Student: The target is a ribbon-helix-helix domain-containing protein from Pseudomonadota, and the binder is a nanobody.

Target sequence: MDNLYFDNPTSHYLPIQKSIRIQGHVTSISLEKLFWDLLDQIAESQGVKRNQFIASLYIEALNHHGDVKNFTSLLRSACVQHILSKENG

Starting nanobody: QLQLVESGGGLVQPGGSLRLSCEASGFTSEDSMTYWYRQAPGKQRELVAFIFSSGYIRYADSVKGRFTISRDNAKNTVYLQMNSLRPEDTAIYYCAKLQFEEDDVNFYWGKGTPVTVSS

Backbone model:
Amino acid sequence: MDNLYFDNPTSHYLPIQKSIRIQGHVTSISLEKLFWDLLDQIAESQGVKRNQFIASLYIEALNHHGDVKNFTSLLRSACVQHILSKENG
Amino acid sequence: QLQLVESGGGLVQPGGSLRLSCEASGFTSEDSMTYWYRQAPGKQRELVAFIFSSGYIRYADSVKGRFTISRDNAKNTVYLQMNSLRPEDTAIYYCAKLQFEEDDVNFYWGKGTPVTVSS
Repeated sequence: MDNLYFDNPTSHYLPIQKSIRIQGHVTSISLEKLFWDLLDQIAESQGVKRNQFIASLYIEALNHHGDVKNFTSLLRSACVQHILSKENG
Repeated sequence: QLQLVESGGGLVQPGGSLRLSCEASGFTSEDSMTYWYRQAPGKQRELVAFIFSSGYIRYADSVKGRFTISRDNAKNTVYLQMNSLRPEDTAIYYCAKLQFEEDDVNFYWGKGTPVTVSS
């Protein structure tokens, strides 16, 4: 088992906070740079902007569950599923 | 005034077809997503399909291969063509729109159109 995690740039682990307003409410999202880059890739594959994709996930979760808890976990999960679907080729 | 009006619902026999329409008016931005949801009596509302302004489309697994979402930008209308209908497709079908504006993202519902699939 290689233990080379320390050779990666620390900027990939740095949490970056961004905010989005949905129906007048500001939602703050803190994610590592790697996940922001993956969200850009997903949005591009759907022909939309990153905040449009994020807002679509937020609203879909709200409509499905009646609330939105653990939204950053939902976003990270979407990023992982995107990677897994690309590798399943 | 921002408005979503569904039409095309009705009574149909199993195996039949219906085409639902969602006409949008008063919306100024083309950046949007249009959704079809449905809700059967006593059940949770569920997503059926959606289309982004980019043309990206997704379907719920339960309707794949039977339902087709499409759009006519000249009429500001999104359609749901429903083929091979089954009794379990019986529900009120709602159009919804996620609209991206300069300072906010807003979600709008239509009033719904009932669909009954019955012998």

What is the site like?

Tutor: Structures and binding effects here are all computed, with no experimental measurement behind them. Numbering runs sequentially along each chain, without an antibody scheme.

The target offers a helical face, including Q46, Q52, F53, A55, S56, I59, E60 and N63, with loop residues G47 and V48 alongside. Its strand residues R21 and I22 lead into a loop at Q23 and G24. The binder's CDR2 sits near target Q46 and V48, CDR3 pairs with the strand and reaches target I59, and framework Y37 and W109 meet target N63.

Student: What does S54T do to the starting binder?

Tutor: It is computed to be unfavorable. In CDR2, S54 hydrogen-bonds to the backbone of target Q46 and rests against G47. With threonine, the binder cannot be placed reliably, perhaps because the extra methyl fits poorly so near the target backbone. The start remains the working design.

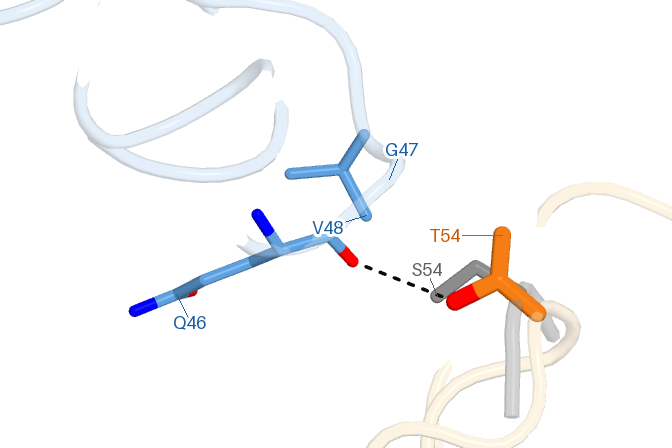
S54T beside target Q46, G47 and V48, with the old side chain gray, the new one orange and target residues blue. In every panel, a dashed line is a polar contact in that particular model; the description keeps to bonds found in a majority of the models.

Student: What about F52W?

Tutor: The modelled interface improves. F52 in CDR2 contacts target Q46, V48 and S56, while tryptophan lies against V48, Q52, F53 and S56. Its larger ring plausibly covers this patch better. Binder Y35 also gains a hydrogen bond to target E60, though binder F107 loses its backbone bond to target Q23. F52W joins the working design.

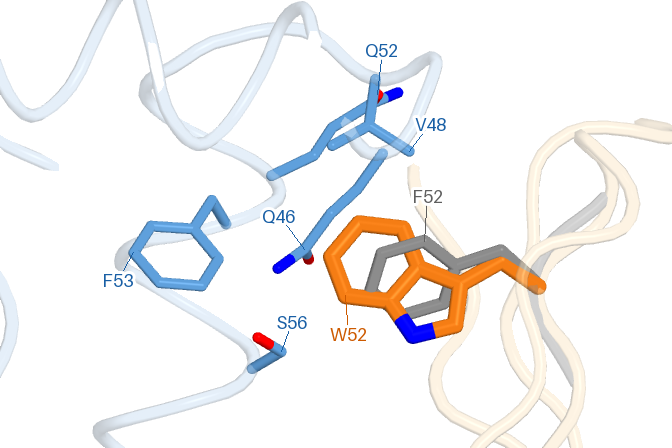
F52W among target Q46, V48, Q52, F53 and S56.

Student: How does S54T+Y56N fare?

Tutor: The calculation disfavors it. Both original CDR2 residues touch target Q46, the serine by a hydrogen bond and the tyrosine by packing. This candidate has no dependable pose. Since S54T is unfavorable alone, the effect of Y56N stays unclear.

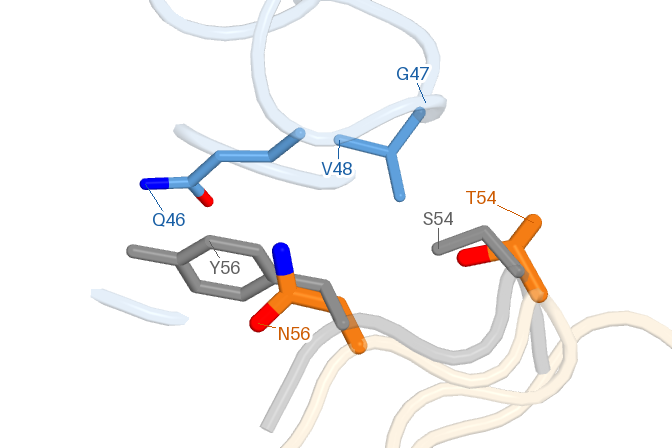
S54T+Y56N near target Q46, G47 and V48.

Student: And S54G+F100W?

Tutor: That pair is expected to reduce affinity. Glycine removes the serine side chain beside target Q46 and G47, while tryptophan enlarges the CDR3 ring resting on target Q52. The resulting placement is uncertain, and neither substitution can be blamed separately.

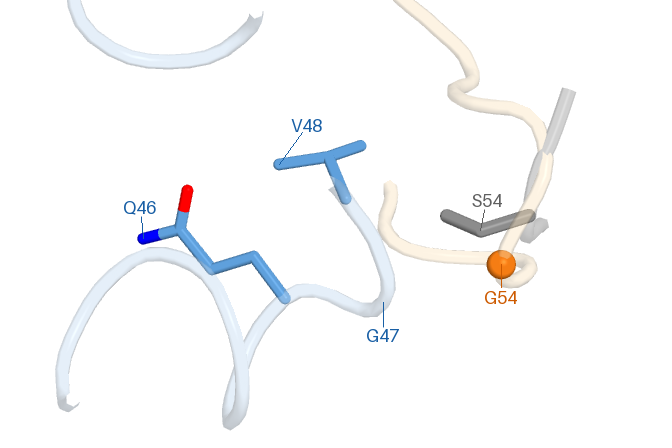
S54G with target Q46, G47 and V48.

Student: What happens with V105S?

Tutor: It is computed to be strongly favorable, and is carried forward. In CDR3, V105 pairs backbone to backbone with target R21 and Q23, and its side chain touches A55. Serine keeps the pairing without that contact. Binder L98 now reaches target A55, binder D104 hydrogen-bonds to the target I22 backbone, and binder F107 regains its bond to target Q23. A smaller residue may let the loop settle closer.

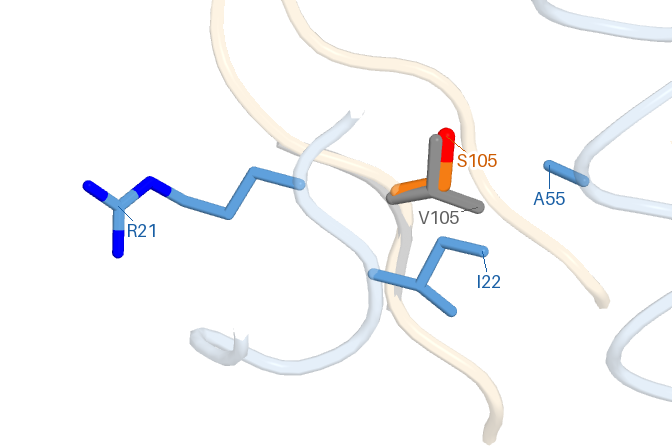
V105S next to target R21, I22 and A55.

Student: Does S105A change anything?

Tutor: Predicted affinity is essentially unchanged, so serine stays. Alanine preserves the backbone pairing with target R21 and Q23. Binder D104 loses its bond to target I22 and its packing against Q23, and binder F107 loses its backbone bond, at little apparent cost. Small size seems to matter more than the hydroxyl.

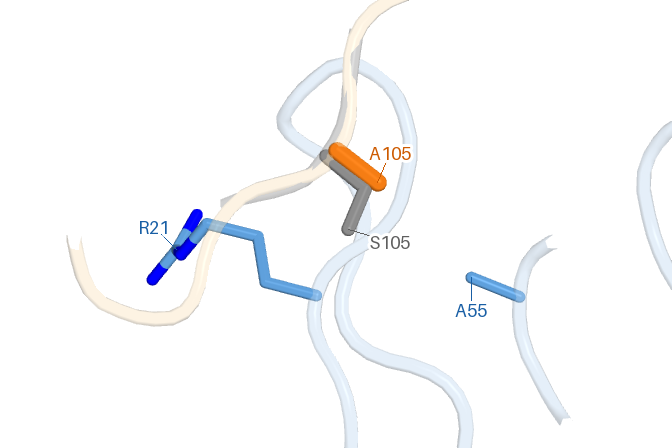
S105A beside target R21 and A55.

Student: And S105D?

Tutor: The calculation strongly disfavors it. Where serine pairs with the target strand, aspartate yields no trustworthy arrangement. Although target R21 is nearby, a carboxylate may be hard to accommodate in a close fit that strips away its water.

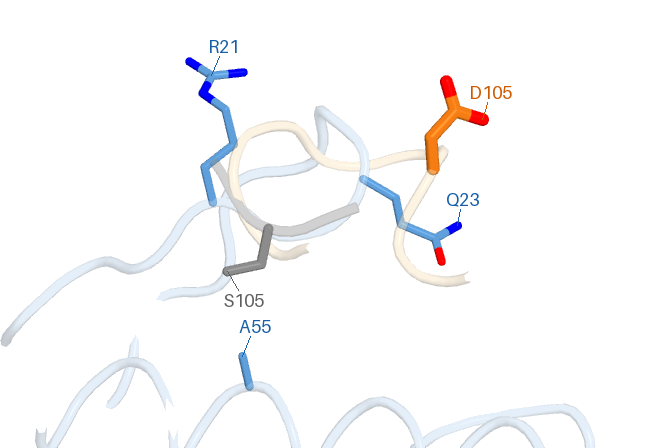
S105D overlaid on the earlier design's pose, with target R21, Q23 and A55.

Student: What does D31I+F100W give?

Tutor: It is expected to reduce affinity greatly. D31 in CDR1 only grazes target Q52, which binder F100 packs against. With both enlarged, the pose is too uncertain to read. F100W appears in two disfavored candidates, which makes it suspect, but each includes another substitution.

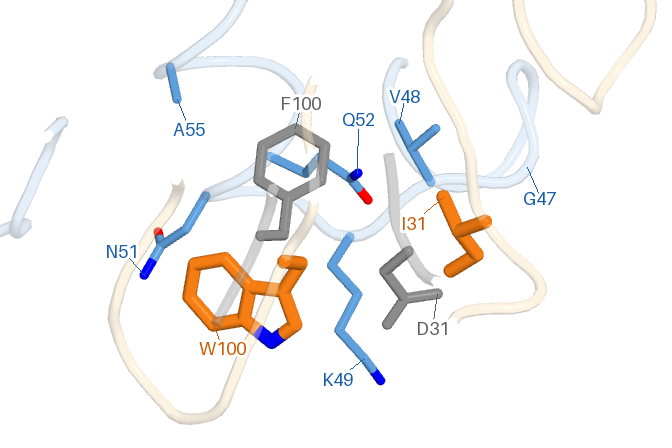
D31I+F100W around target V48, N51, Q52 and A55.

Student: How about M33L+F107E?

Tutor: The modelled interface deteriorates. M33 in CDR1 rests on target S56, which leucine hardly reaches. F107 in CDR3 covers target Q23, I59 and N63; glutamate keeps I59 and hydrogen-bonds to N63, but drops the backbone bond to Q23. Binder D31 gains a bond to target Q52, while binder Y35 and W109 lose their contacts with target E60 and N63, respectively. Those losses may outweigh the new bonds.

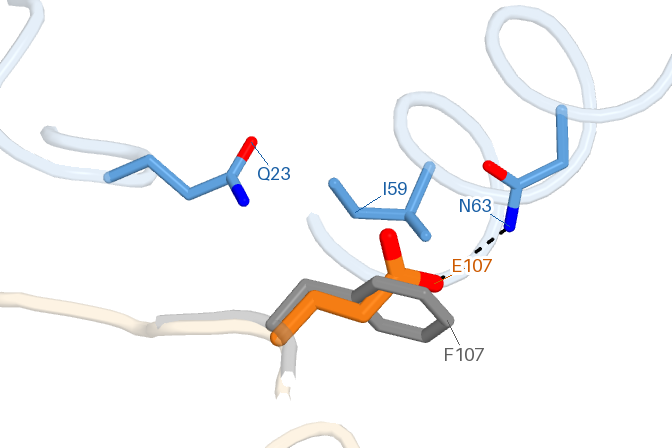
F107E against target Q23, I59 and N63.

Student: And M33L+F50E?

Tutor: This candidate is favored by the calculation and becomes the working design. Binder L33 only brushes target S56 and E60. In CDR2, F50 scarcely meets target E60, and glutamate puts a like charge near it, normally a liability. However, binder R58 gains a salt bridge to E60. That may offset both the repulsion and the lost contacts of binder W52 with target Q46 and F53, and of binder D104 with target I22. Neither substitution earns the credit alone.

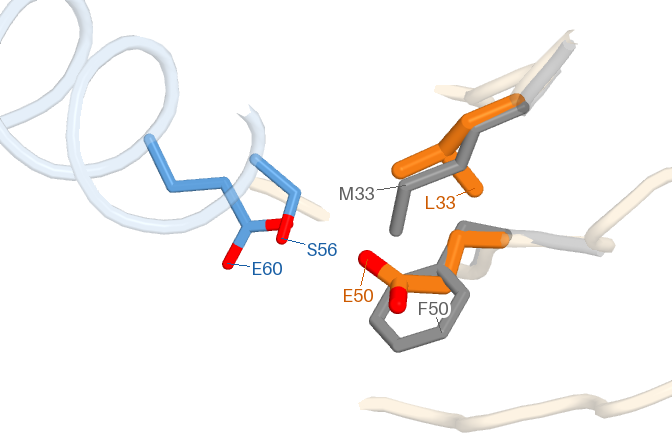
M33L+F50E near target S56 and E60.

Student: What does F107L do?

Tutor: It is computed to be about neutral, and F107 stays. Leucine keeps the packing on target I59 but gives up N63 and the backbone bond to Q23. Binder Y35 picks up target I59, while binder L98 leaves target A55. Nonpolar cover of I59 may matter more than an aromatic ring.

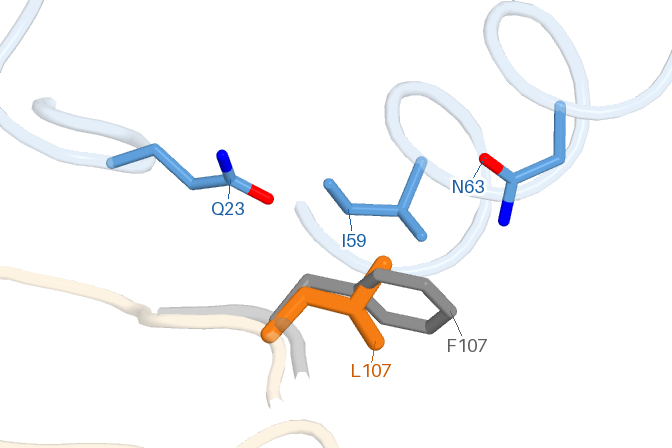
F107L beside target Q23, I59 and N63.

Student: How does L33Y+D103Y compare?

Tutor: The modelled interface deteriorates sharply. Unlike leucine, binder Y33 presses on target V48 and S56, and binder W52 shifts from target Q52 and S56 to Q46 and F53. CDR3 position 103 skims target R21 either way, and binder D104 gains a salt bridge with R21. Y33 may be displacing W52, though the pair does not isolate that.

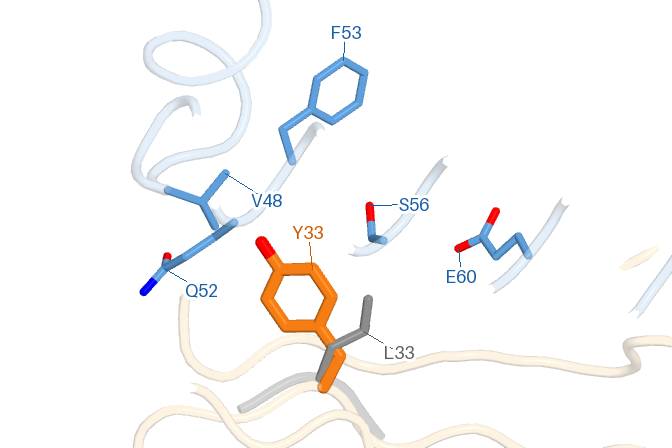
L33Y among target V48, Q52, F53, S56 and E60.

Student: What about Y35F+F107W?

Tutor: A large drop in affinity is expected. Y35 in CDR1 packs against target E60 and hydrogen-bonds to it; phenylalanine, lacking the hydroxyl, holds no stable contact. Binder W107 keeps the contacts of F107 and adds packing on target Q23, and binder D104 regains its bond to target I22. The missing hydroxyl looks the likelier cause, but tryptophan's bulk could contribute.

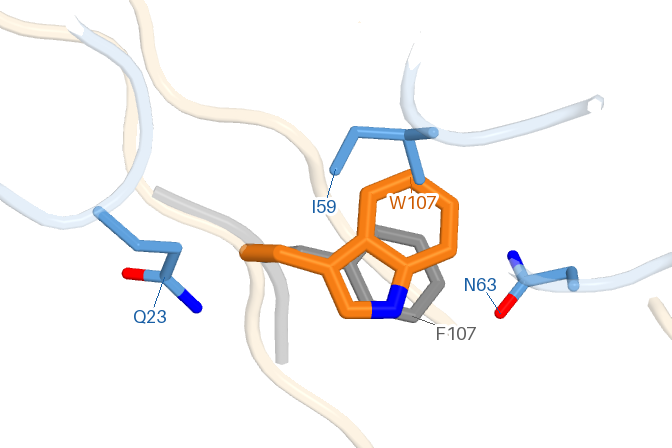
F107W with target Q23, I59 and N63.

Student: And F107H?

Tutor: It is computed to be unfavorable. Histidine touches target Q23 and I59, but loses N63 and the backbone bond to Q23. Leucine tolerates those losses, so the difference may be histidine's polarity, or the accompanying separation of binder Y35 from target E60.

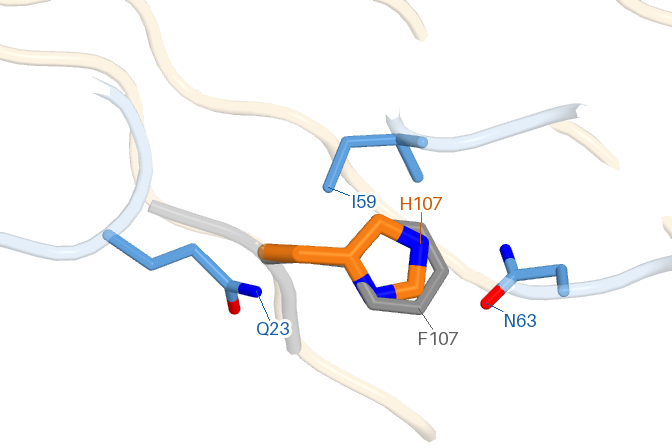
F107H near target Q23, I59 and N63.

Student: What is the effect of L98Y?

Tutor: It is heavily disfavored by the calculation. Either residue at this CDR3 position lies on target A55, S56 and I59, and only binder F107's backbone bond to target Q23 disappears. The contacts do not explain so large an effect; crowding by the ring is one possibility.

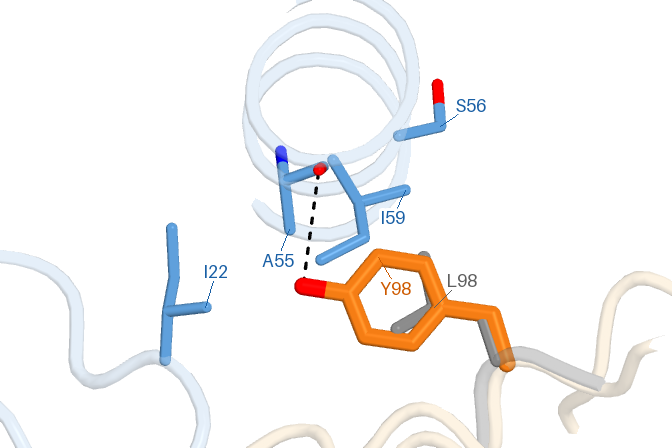
L98Y beside target I22, A55, S56 and I59.

Student: How does Y56H+F107Q do?

Tutor: It is expected to reduce affinity. Binder H56 still contacts target Q46. Binder Q107 keeps target I59 and hydrogen-bonds to N63, but loses the bond to Q23. Binder Y35 comes off target E60, and binder L98 off target A55. This echoes the other polar residues at 107, although Y56H may share responsibility.

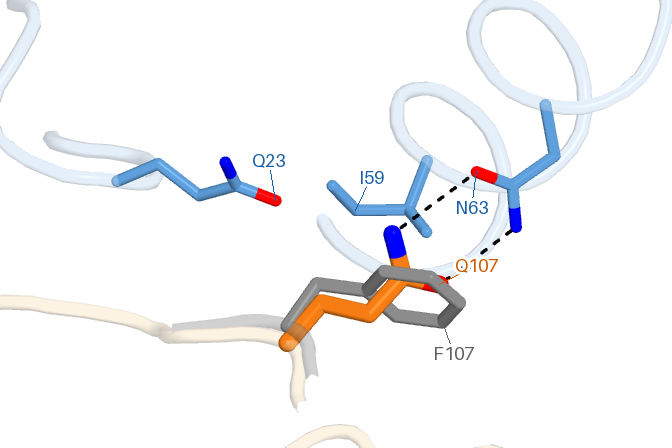
F107Q against target Q23, I59 and N63.

Student: What about F100E+D104Q?

Tutor: The modelled interface deteriorates markedly. Binder F100's packing on target Q52 dwindles to glancing contact with N51 and Q52. Binder Q104 retains target R21 and the bond to the G24 backbone, but not the bond to Q23. Binder L33 reaches target Q52 as binder W52 moves to target Q46 and F53, while binder Y56 leaves Q46 and binder Y35 loses its bond to target E60. The disturbance seems to spread beyond CDR3.

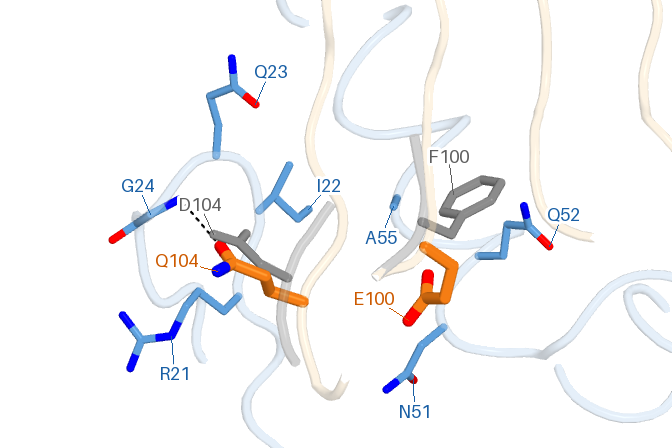
F100E+D104Q among target R21, Q23, G24, N51 and Q52.

Student: And D104T+F107W?

Tutor: That is computed to be highly unfavorable. Binder D104 hydrogen-bonds to the target backbone at Q23 and G24, and binder F107 covers target I59 and N63. No reliable pose emerges once both change. Threonine may fail to replace the carboxylate's bonds, but tryptophan's share is unresolved.

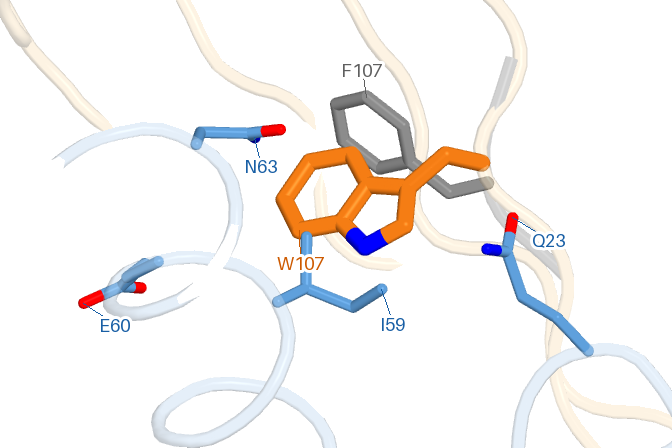
F107W overlaid on the earlier design's pose, with target Q23, I59, E60 and N63.

Student: Which design ranks best overall?

Tutor: The one carrying M33L+F50E+F52W+V105S. The calculation favors it far above the start, and its interface is predicted with confidence.

Its sequence: QLQLVESGGGLVQPGGSLRLSCEASGFTSEDSLTYWYRQAPGKQRELVAEIWSSGYIRYADSVKGRFTISRDNAKNTVYLQMNSLRPEDTAIYYCAKLQFEEDDSNFYWGKGTPVTVSS

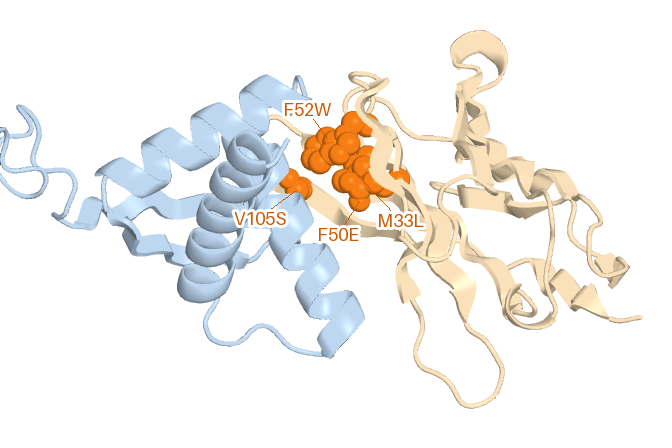
The whole final complex, with the target pale blue, the binder pale orange and side chains that differ from the start as orange spheres.

Student: So what does this target want from a binder?

Tutor: Along the target strand, the predictions favor a small, uncharged residue at binder 105, serine or alanine, pairing with target R21 and Q23, while binder D104 holds the adjoining loop. On the helical face, they favor binder W52 over target V48, Q52 and S56, binder L98 over target A55, S56 and I59, and phenylalanine or leucine at binder 107 over I59. Binder Y56 and F100 add aromatic packing.

The favored polar contacts link binder S54 to the target Q46 backbone, binder Y35 and R58 to target E60, and binder Y37 to target N63. Binder L33 and E50 are supported only as a pair.

The predictions argue against threonine at binder 54, tyrosine at 98, valine or aspartate at 105, and histidine at 107. Paired substitutions also suggest, less firmly, avoiding other polar residues at 107, extra bulk at 33 or 100, and removal of the Y35 hydroxyl.